Target: a response regulator from an unclassified *Mesorhizobium* (the sequence may be one domain of it): MIEDDLFIAMDVEYMVGECGCVPVGPVSNVEAGLSAVRQNDLDGAVLDVNLGDERVWPVADLLHEQGVPFILATGYSRVEVPERFKECQVLHKPLTEADLFAALDALGLARR
Starting binder, a nanobody (VHH): EVQLVESGGGLVQAGGSLRLSCVASGITVSLNTMAWYRQPPGNERDWVATIRNERLNYADSVKGRFTVSRDNAKNTLYLQMNSLEPEDTATYYCWDLTKWIWGQGTLVTVSS

Nothing described here was made or tested in a laboratory: the structures are computed and the binding effects are predictions. Residues are numbered sequentially along each chain as shown.

## Round 1: positions 98, 99 and 100

The edits are threonine 98 to glutamate, lysine 99 to histidine and tryptophan 100 to leucine, all in CDR3. Predicted affinity decreases sharply, and the starting design remains the baseline. There, Thr98 sits against the target's Gly67, Lys99 has only marginal contact with His64, and Trp100 covers His64, Phe70, Phe85 and Cys88. The variant's placement is too uncertain to read new contacts from. Glu98 may be part of the problem, since it brings a charge to a spot where a small, uncharged side chain sat, but the three edits cannot be separated.

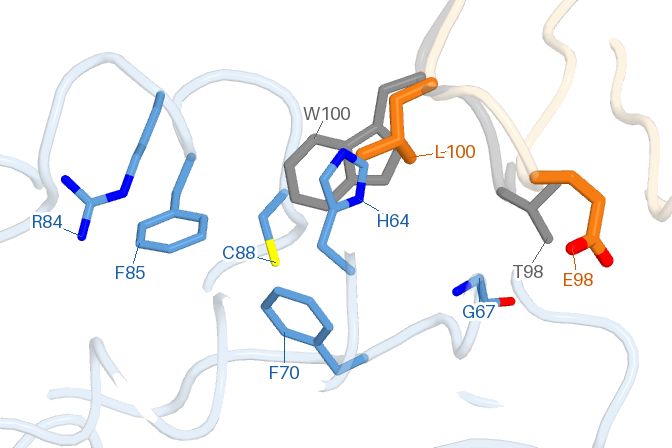
Threonine 98 to glutamate and tryptophan 100 to leucine, laid onto the baseline pose, near target residues His64, Gly67, Phe70, Phe85 and Cys88; old side chains are gray, new ones orange and the target's residues blue. The close-ups each come from a single predicted structure, whose polar contacts are dashed; the text counts only contacts that most of the models share.

## Round 2: positions 50, 95 and 99

This round combines threonine 50 to phenylalanine in CDR2 with tryptophan 95 to tyrosine and lysine 99 to serine in CDR3. The variant underperforms the baseline by a wide margin in silico and is dropped. In the baseline, the side chain of Thr50 hydrogen-bonds to the backbone of the target's Ala106 and rests against that residue, while Trp95 lies on Glu87. No reliable pose shows what replaces these contacts. Phenylalanine is much larger than threonine and cannot make that side-chain hydrogen bond, a plausible contributor to the loss.

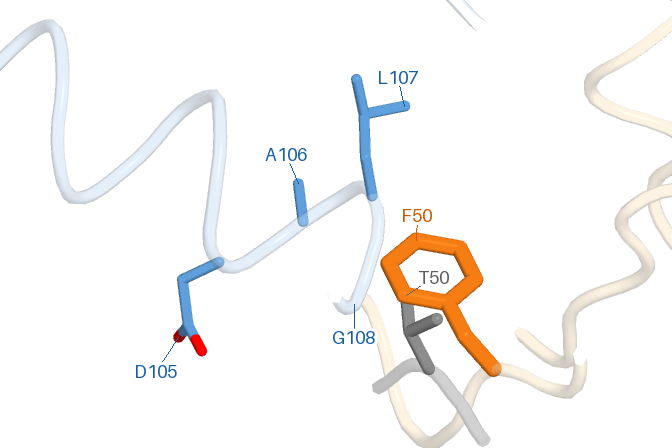
Threonine 50 to phenylalanine, near target residues Asp105, Ala106, Leu107 and Gly108.

## Round 3: positions 52 and 55

Two CDR2 arginines change: arginine 52 to leucine and arginine 55 to isoleucine. Computed binding goes down steeply, so the baseline stands. Arg52 forms salt bridges with the target's Asp4 and Asp43 and lies along Asp43, Gly108 and Leu109. Arg55 also pairs with Asp4 and hydrogen-bonds to the backbone of Gly108 and Leu109, although it sits close to another positive charge, the target's Arg111. The variant's own contacts cannot be trusted. The likely trouble is that leucine and isoleucine offer neither charge nor side-chain hydrogen bonds; which replacement costs more is unknown.

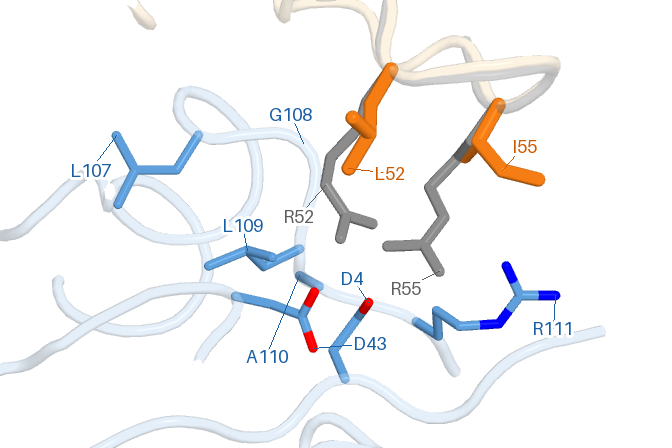
Arginine 52 to leucine and arginine 55 to isoleucine, laid onto the baseline pose, near target residues Asp4, Asp43, Gly108, Leu109 and Arg111.

## Round 4: positions 97, 98 and 100

Three CDR3 edits come together: leucine 97 to tryptophan, threonine 98 to proline and tryptophan 100 to leucine. Predicted affinity is lower, though this is not one of the largest drops, and the baseline is kept.

This time the pose is readable. Leu97 touches the target's Leu107 in the baseline; Trp97 instead spreads over His64, Val68, Pro69, Phe70 and Cys88. Pro98 gives up Gly67 and makes a hydrogen bond from its backbone to His64. Leu100 keeps Phe85 and Cys88 but not His64 or Phe70. Elsewhere, the binder's Thr33 and Trp95 move onto Leu107, Trp95 leaves Glu87, and Arg52 loses its salt bridge with Asp4. The bulk of Trp97 probably forces some of this rearrangement, in which new contacts do not make up for old ones.

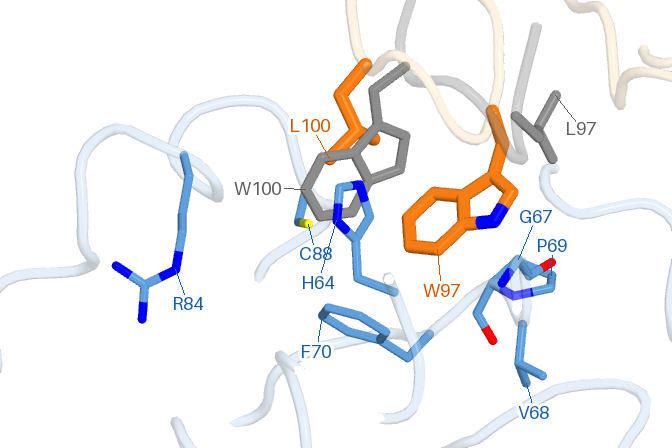
Leucine 97 to tryptophan and tryptophan 100 to leucine, near target residues His64, Val68, Pro69, Phe70 and Cys88.

## Round 5: positions 50, 97 and 100

Threonine 50 to isoleucine, leucine 97 to isoleucine and tryptophan 100 to serine are tried as a set. The result is a large predicted loss, and the baseline does not move. At stake are Thr50's hydrogen bond to the backbone of the target's Ala106, Leu97's contact with Leu107, and Trp100's broad cover over His64, Phe70, Phe85 and Cys88. The new pose is not dependable. Serine is small and polar, so it probably fills the space beside those two phenylalanines poorly, but the other edits may matter as much.

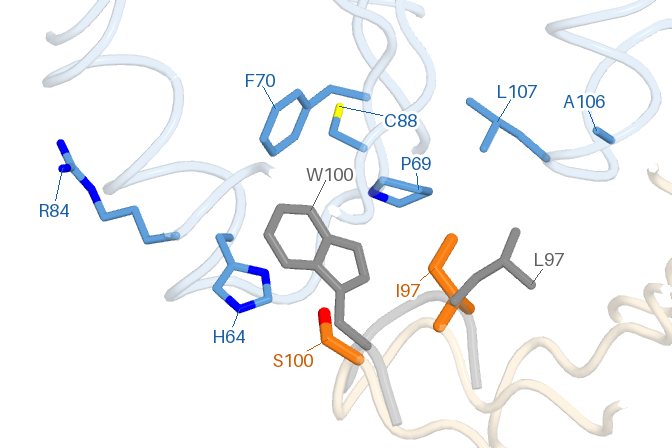
Leucine 97 to isoleucine and tryptophan 100 to serine, laid onto the baseline pose, near target residues His64, Phe70, Cys88, Ala106 and Leu107.

## Round 6: positions 57 and 97

Asparagine 57 to aspartate in CDR2 is paired with leucine 97 to arginine in CDR3. The pair fares far worse than the baseline in silico and is discarded. The side chain of Asn57 hydrogen-bonds to the backbone of the target's Asp105, and Leu97 sits on Leu107. The model gives no firm placement for either new residue. Arg97 puts a charge where one nonpolar side chain met another, a reasonable suspect, though the share due to Asp57 is unknown.

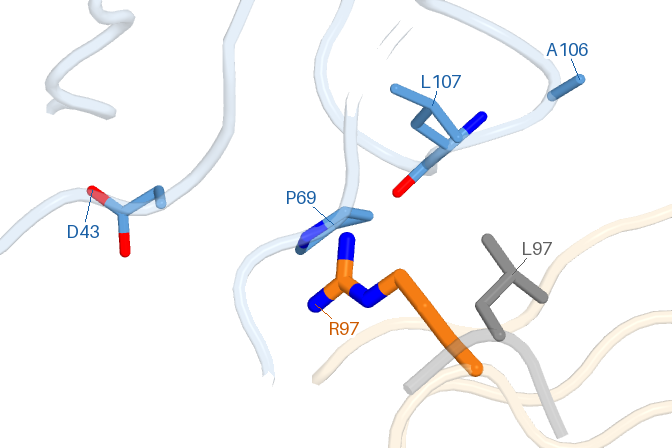
Leucine 97 to arginine, laid onto the baseline pose, near target residues Asp43, Pro69, Ala106 and Leu107.

## Round 7: positions 55, 95 and 100

The edits are arginine 55 to asparagine, tryptophan 95 to histidine and tryptophan 100 to leucine. Predicted affinity increases, and this variant becomes the baseline.

Asn55 gives up Arg55's salt bridge with the target's Asp4 but still hydrogen-bonds to the backbone of Gly108, and it now touches Ala110. Leu100 keeps His64, Phe85 and Cys88 and loses only Phe70. His95 makes just marginal contact with Glu87, where Trp95 lay firmly. Nearby, Thr50 reaches Gly108, Arg52 hydrogen-bonds to the backbone of Gly108, and Asn57 settles against Asp105. One possible benefit is that neutral Asn55 removes a positive charge from the neighborhood of the target's Arg111. The gain belongs to the set, not to any one edit.

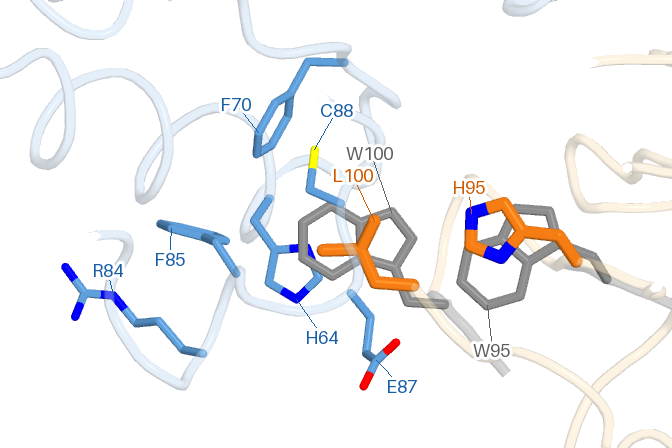
Tryptophan 95 to histidine and tryptophan 100 to leucine, near target residues His64, Phe70, Phe85, Glu87 and Cys88.

## Round 8: positions 50, 57 and 97

Threonine 50 to asparagine, asparagine 57 to serine and leucine 97 to methionine go in together. Computed binding falls a long way, and the round 7 design stays as the baseline. In it, Thr50 hydrogen-bonds to the backbone of the target's Ala106, Asn57 does the same with Asp105 and Leu109, and Leu97 only grazes Pro69, Ala106 and Leu107. The replacements have no trustworthy pose. Serine is shorter than asparagine and may not span both of Asn57's hydrogen bonds, but no single edit can be blamed.

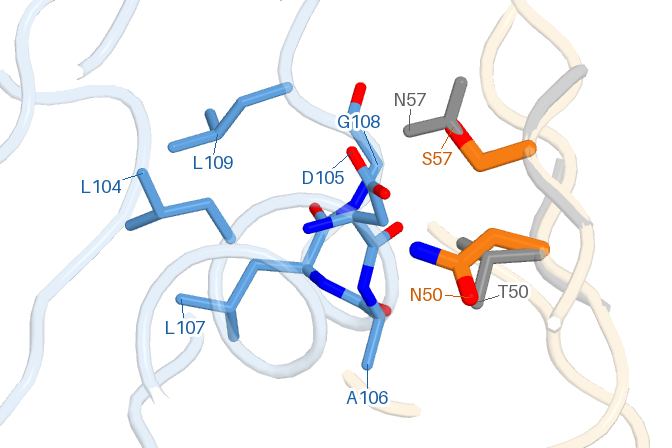
Threonine 50 to asparagine and asparagine 57 to serine, laid onto the baseline pose, near target residues Asp105, Ala106, Gly108 and Leu109.

## Round 9: positions 95, 97 and 98

Histidine 95 to tryptophan, which restores the starting residue, joins leucine 97 to phenylalanine and threonine 98 to histidine. The set outperforms the baseline in silico and replaces it.

Trp95 again lies on the target's Glu87 and adds Cys88. Phe97 makes full contact with Pro69, Ala106 and Leu107, which Leu97 merely grazed. His98 stays on Gly67 and gains a hydrogen bond from its backbone to His64. The binder's Tyr37 also picks up a hydrogen bond to the target's Gln89. Phenylalanine's larger nonpolar surface plausibly suits this patch, though the gain is shared among three edits.

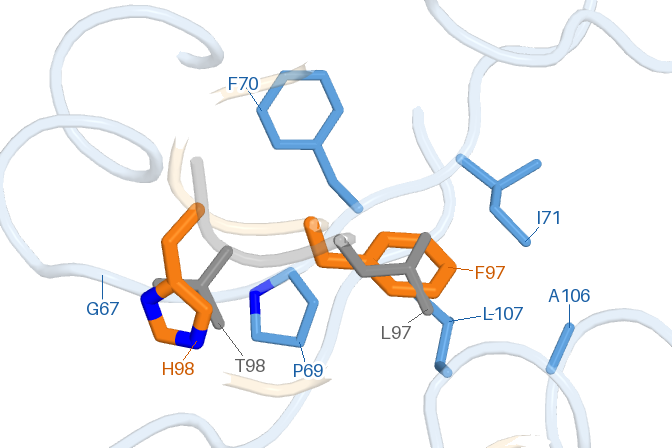
Leucine 97 to phenylalanine and threonine 98 to histidine, near target residues Gly67, Pro69, Ala106 and Leu107.

## Round 10: positions 52 and 57

Both edits are in CDR2: arginine 52 to glycine and asparagine 57 to isoleucine. A heavy predicted loss follows, and the baseline is unchanged. Arg52 holds salt bridges with the target's Asp4 and Asp43 and a hydrogen bond to the backbone of Gly108; Asn57 hydrogen-bonds to the backbone of Asp105 and Leu109. The variant's pose is unresolved. Still, neither glycine nor isoleucine has a side chain that can hydrogen-bond, so all of those links are probably forfeited.

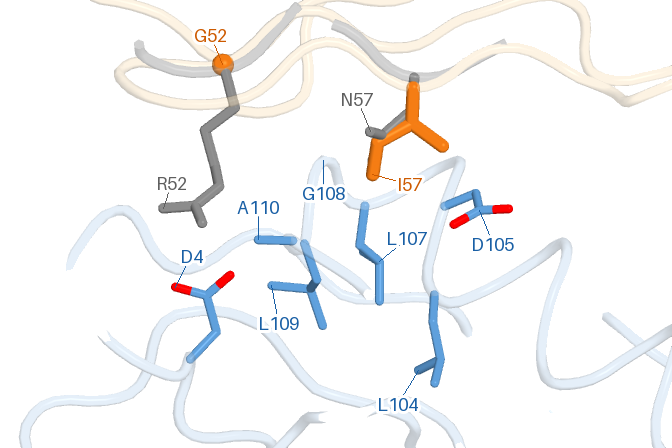
Arginine 52 to glycine and asparagine 57 to isoleucine, laid onto the baseline pose, near target residues Asp4, Asp105, Gly108 and Leu109.

## Round 11: positions 33 and 98

Threonine 33 to valine in CDR1 is combined with histidine 98 to isoleucine in CDR3. Predicted affinity is higher, and the variant becomes the baseline.

Val33 grazes the target's Pro69 and Leu107 just as Thr33 did. Ile98 keeps the backbone hydrogen bond to His64 and the contact with Gly67, and adds Pro69, a nonpolar match that may help. The other changes are mixed. Arg52 loses its salt bridges with Asp4 and Asp43 but hydrogen-bonds to the backbone of Asp43 and Leu107, Tyr37 loses its bond to Gln89, and Asn55 touches Ala110. The two edits are not tested apart.

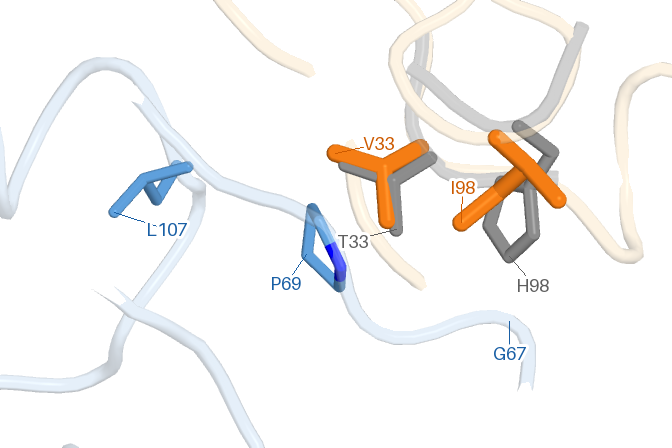
Threonine 33 to valine and histidine 98 to isoleucine, near target residues Gly67, Pro69 and Leu107.

## Round 12: positions 53, 54 and 56

Three CDR2 neighbors change: asparagine 53 to glycine, glutamate 54 to arginine and leucine 56 to isoleucine. The variant does much worse than the baseline in silico and is set aside. None of these positions has a lasting contact with the target, before or after. The differences appear beside them: Thr50 leaves the target's Gly108, Asn55 leaves Ala110, and Asn57 loses its hydrogen bond to the backbone of Asp105, while Arg52 gains Leu109. An indirect effect on the loop seems likely, but the contacts do not say which edit causes it.

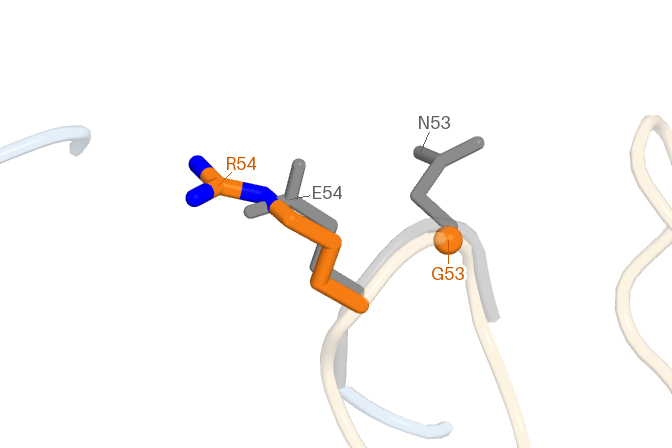
Asparagine 53 to glycine and glutamate 54 to arginine, with no target residue close enough to be drawn.

## Round 13: positions 54 and 56

Glutamate 54 to arginine and leucine 56 to isoleucine return, this time with Asn53 left in place. Predicted affinity is essentially unchanged, and the baseline is retained. Neither residue meets the target; Arg52 regains a salt bridge with the target's Asp43, and Ile98 loses Pro69. Set beside round 12, this result isolates asparagine 53 to glycine as the edit that brings the large predicted loss. Glycine makes a backbone more flexible, so it may loosen the loop that carries Arg52, Asn55 and Asn57.

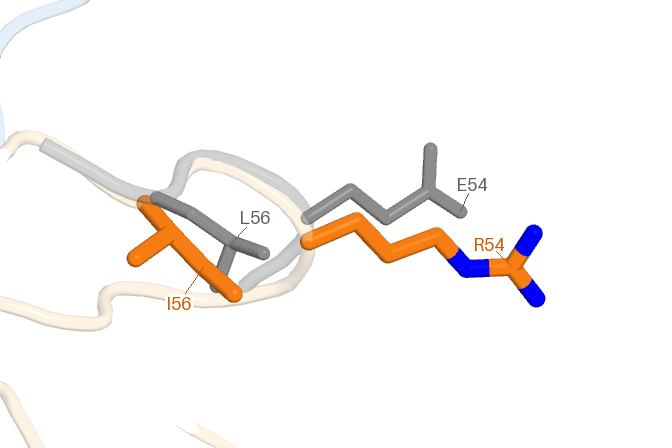
Glutamate 54 to arginine and leucine 56 to isoleucine, with no target residue close enough to be drawn.

## Round 14: positions 29 and 31

In CDR1, valine 29 becomes glycine and leucine 31 becomes phenylalanine. Computed binding stays level, so the baseline holds. Neither position contacts the target steadily with the old residue or the new one. The only notable difference is an extra hydrogen bond from Asn55 to the backbone of the target's Leu109, and it brings no clear predicted benefit.

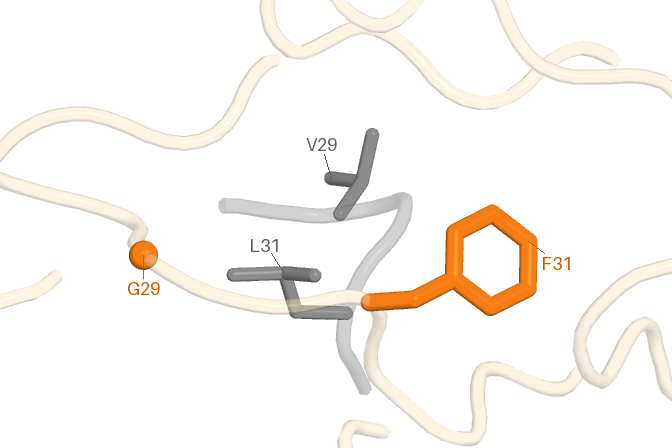
Valine 29 to glycine and leucine 31 to phenylalanine, with the old binder laid onto the new pose and no target residue close enough to be drawn.

## Round 15: positions 52, 55 and 97

The set is arginine 52 to glycine, asparagine 55 to lysine and phenylalanine 97 to leucine. It brings a severe predicted loss, and the baseline remains. Arg52 hydrogen-bonds to the backbone of the target's Asp43 and Leu107, Asn55 to that of Gly108, and Phe97 covers Pro69, Ile71, Ala106 and Leu107. What the new residues touch cannot be established. Lys55 may suffer from returning a positive charge to the area near the target's Arg111, but it is only one of three changes.

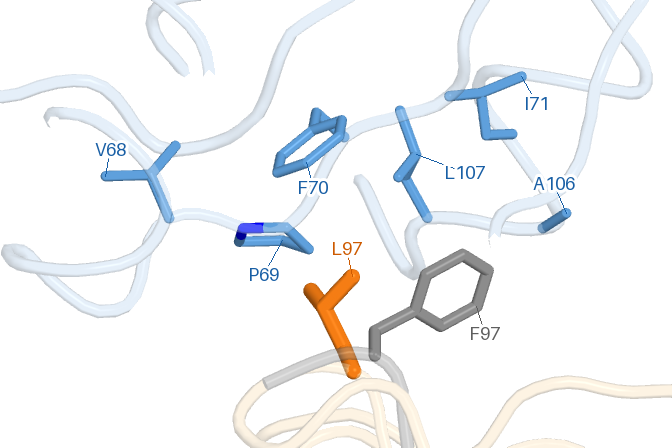
Phenylalanine 97 to leucine, laid onto the baseline pose, near target residues Pro69, Ile71, Ala106 and Leu107.

## Round 16: positions 57, 97 and 100

Asparagine 57 to lysine, phenylalanine 97 to leucine and leucine 100 to methionine are made at once. Predicted affinity drops substantially, and the baseline is not replaced. Asn57's hydrogen bonds to the backbone of the target's Asp105 and Leu109, Phe97's nonpolar cover, and Leu100's contacts with His64, Phe85 and Cys88 are all put at risk. The pose is too unsure to show which survive. Leucine offers less surface than phenylalanine at 97, one likely cost among possibly several.

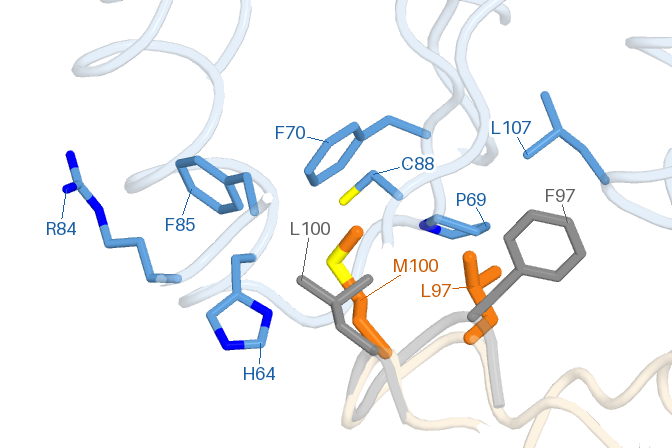
Phenylalanine 97 to leucine and leucine 100 to methionine, laid onto the baseline pose, near target residues His64, Pro69, Phe85, Cys88 and Leu107.

## Round 17: positions 52, 57 and 98

Arginine 52 to serine, asparagine 57 to glutamate and isoleucine 98 to serine form this set. It underperforms badly in silico, leaving the baseline as it was. The edits touch Arg52's hydrogen bonds to the backbone of the target's Asp43 and Leu107, Asn57's to Asp105 and Leu109, and Ile98's contacts with Gly67 and Pro69. The model offers no secure replacement for them. Serine is much shorter than arginine and uncharged, so it probably cannot cover the same ground at 52.

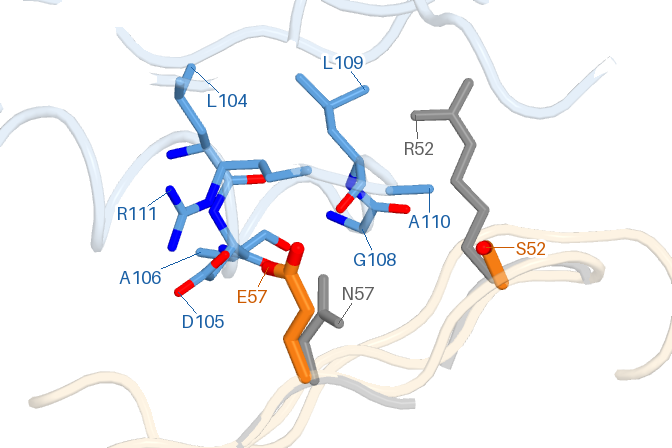
Arginine 52 to serine and asparagine 57 to glutamate, laid onto the baseline pose, near target residues Asp105, Ala106, Gly108 and Leu109.

## Round 18: positions 52, 57 and 97

The edits are arginine 52 to leucine, asparagine 57 to arginine and phenylalanine 97 to methionine. Computed binding is far lower, and the baseline is kept. The same CDR2 hydrogen bonds are exposed to change, along with Phe97's contacts with the target's Pro69, Ile71, Ala106 and Leu107. No new contacts can be read with confidence. Leucine cannot supply Arg52's side-chain hydrogen bonds, which probably accounts for part of the loss.

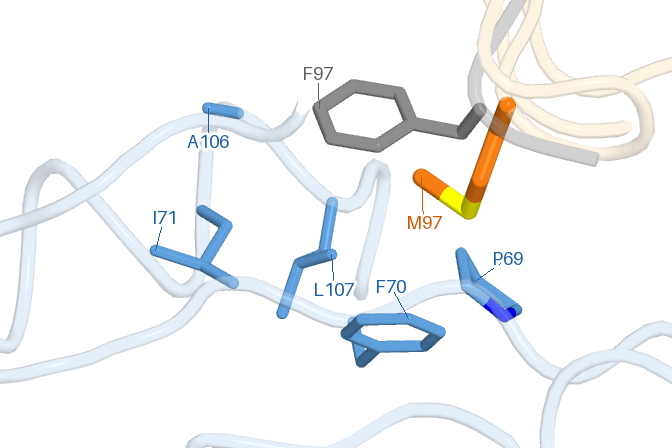
Phenylalanine 97 to methionine, laid onto the baseline pose, near target residues Pro69, Ile71, Ala106 and Leu107.

## The best design

The best design overall is the one from round 11, with a much higher predicted affinity than the starting binder. It differs by valine 33, asparagine 55, phenylalanine 97, isoleucine 98 and leucine 100.

Final binder: EVQLVESGGGLVQAGGSLRLSCVASGITVSLNVMAWYRQPPGNERDWVATIRNENLNYADSVKGRFTVSRDNAKNTLYLQMNSLEPEDTATYYCWDFIKLIWGQGTLVTVSS

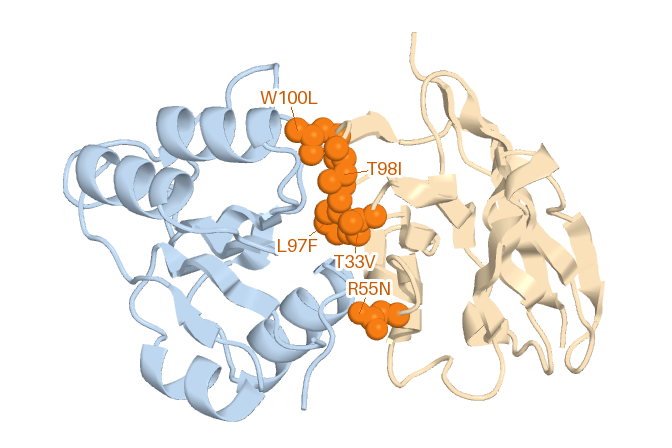
The whole final complex, with the target in pale blue, the binder in pale orange and the side chains that differ from the start as orange spheres.

## What this target wants from a binder

The predictions favor a nonpolar CDR3 surface against the target's Pro69, Ile71, Ala106 and Leu107, with hydrogen-bonding CDR2 side chains along the stretch from Asp105 to Leu109.

At 97, phenylalanine has the best support: it arrives in a winning set, and every set that replaces it scores far lower. Tryptophan, isoleucine, arginine and methionine all appear in losing sets. At 98, isoleucine suits Gly67 and Pro69, while sets with glutamate, proline or serine lose. At 100, leucine is in the best design but also in two losing sets, so its value seems to depend on its neighbors; serine and methionine appear only in losses. At 95, tryptophan contacts Glu87 and Cys88, yet histidine is tolerated in one improved set.

In CDR2, the safest course is to keep Thr50, Arg52 and Asn57. Every set that changes any of them does far worse, whatever the replacement, although none is changed alone. Arg52 seems to need its reach and hydrogen bonds more than any particular salt bridge, since predicted binding improves even as its salt bridges to Asp4 and Asp43 disappear. Position 55 favors a neutral side chain that can hydrogen-bond, such as asparagine, over isoleucine or lysine.

Asn53 deserves protection even though it does not touch the target, because glycine there is the one edit whose large predicted cost is isolated. The pairs tried at 54 and 56, and at 29 and 31, change little, so those positions look like places to adjust other properties, not to seek affinity.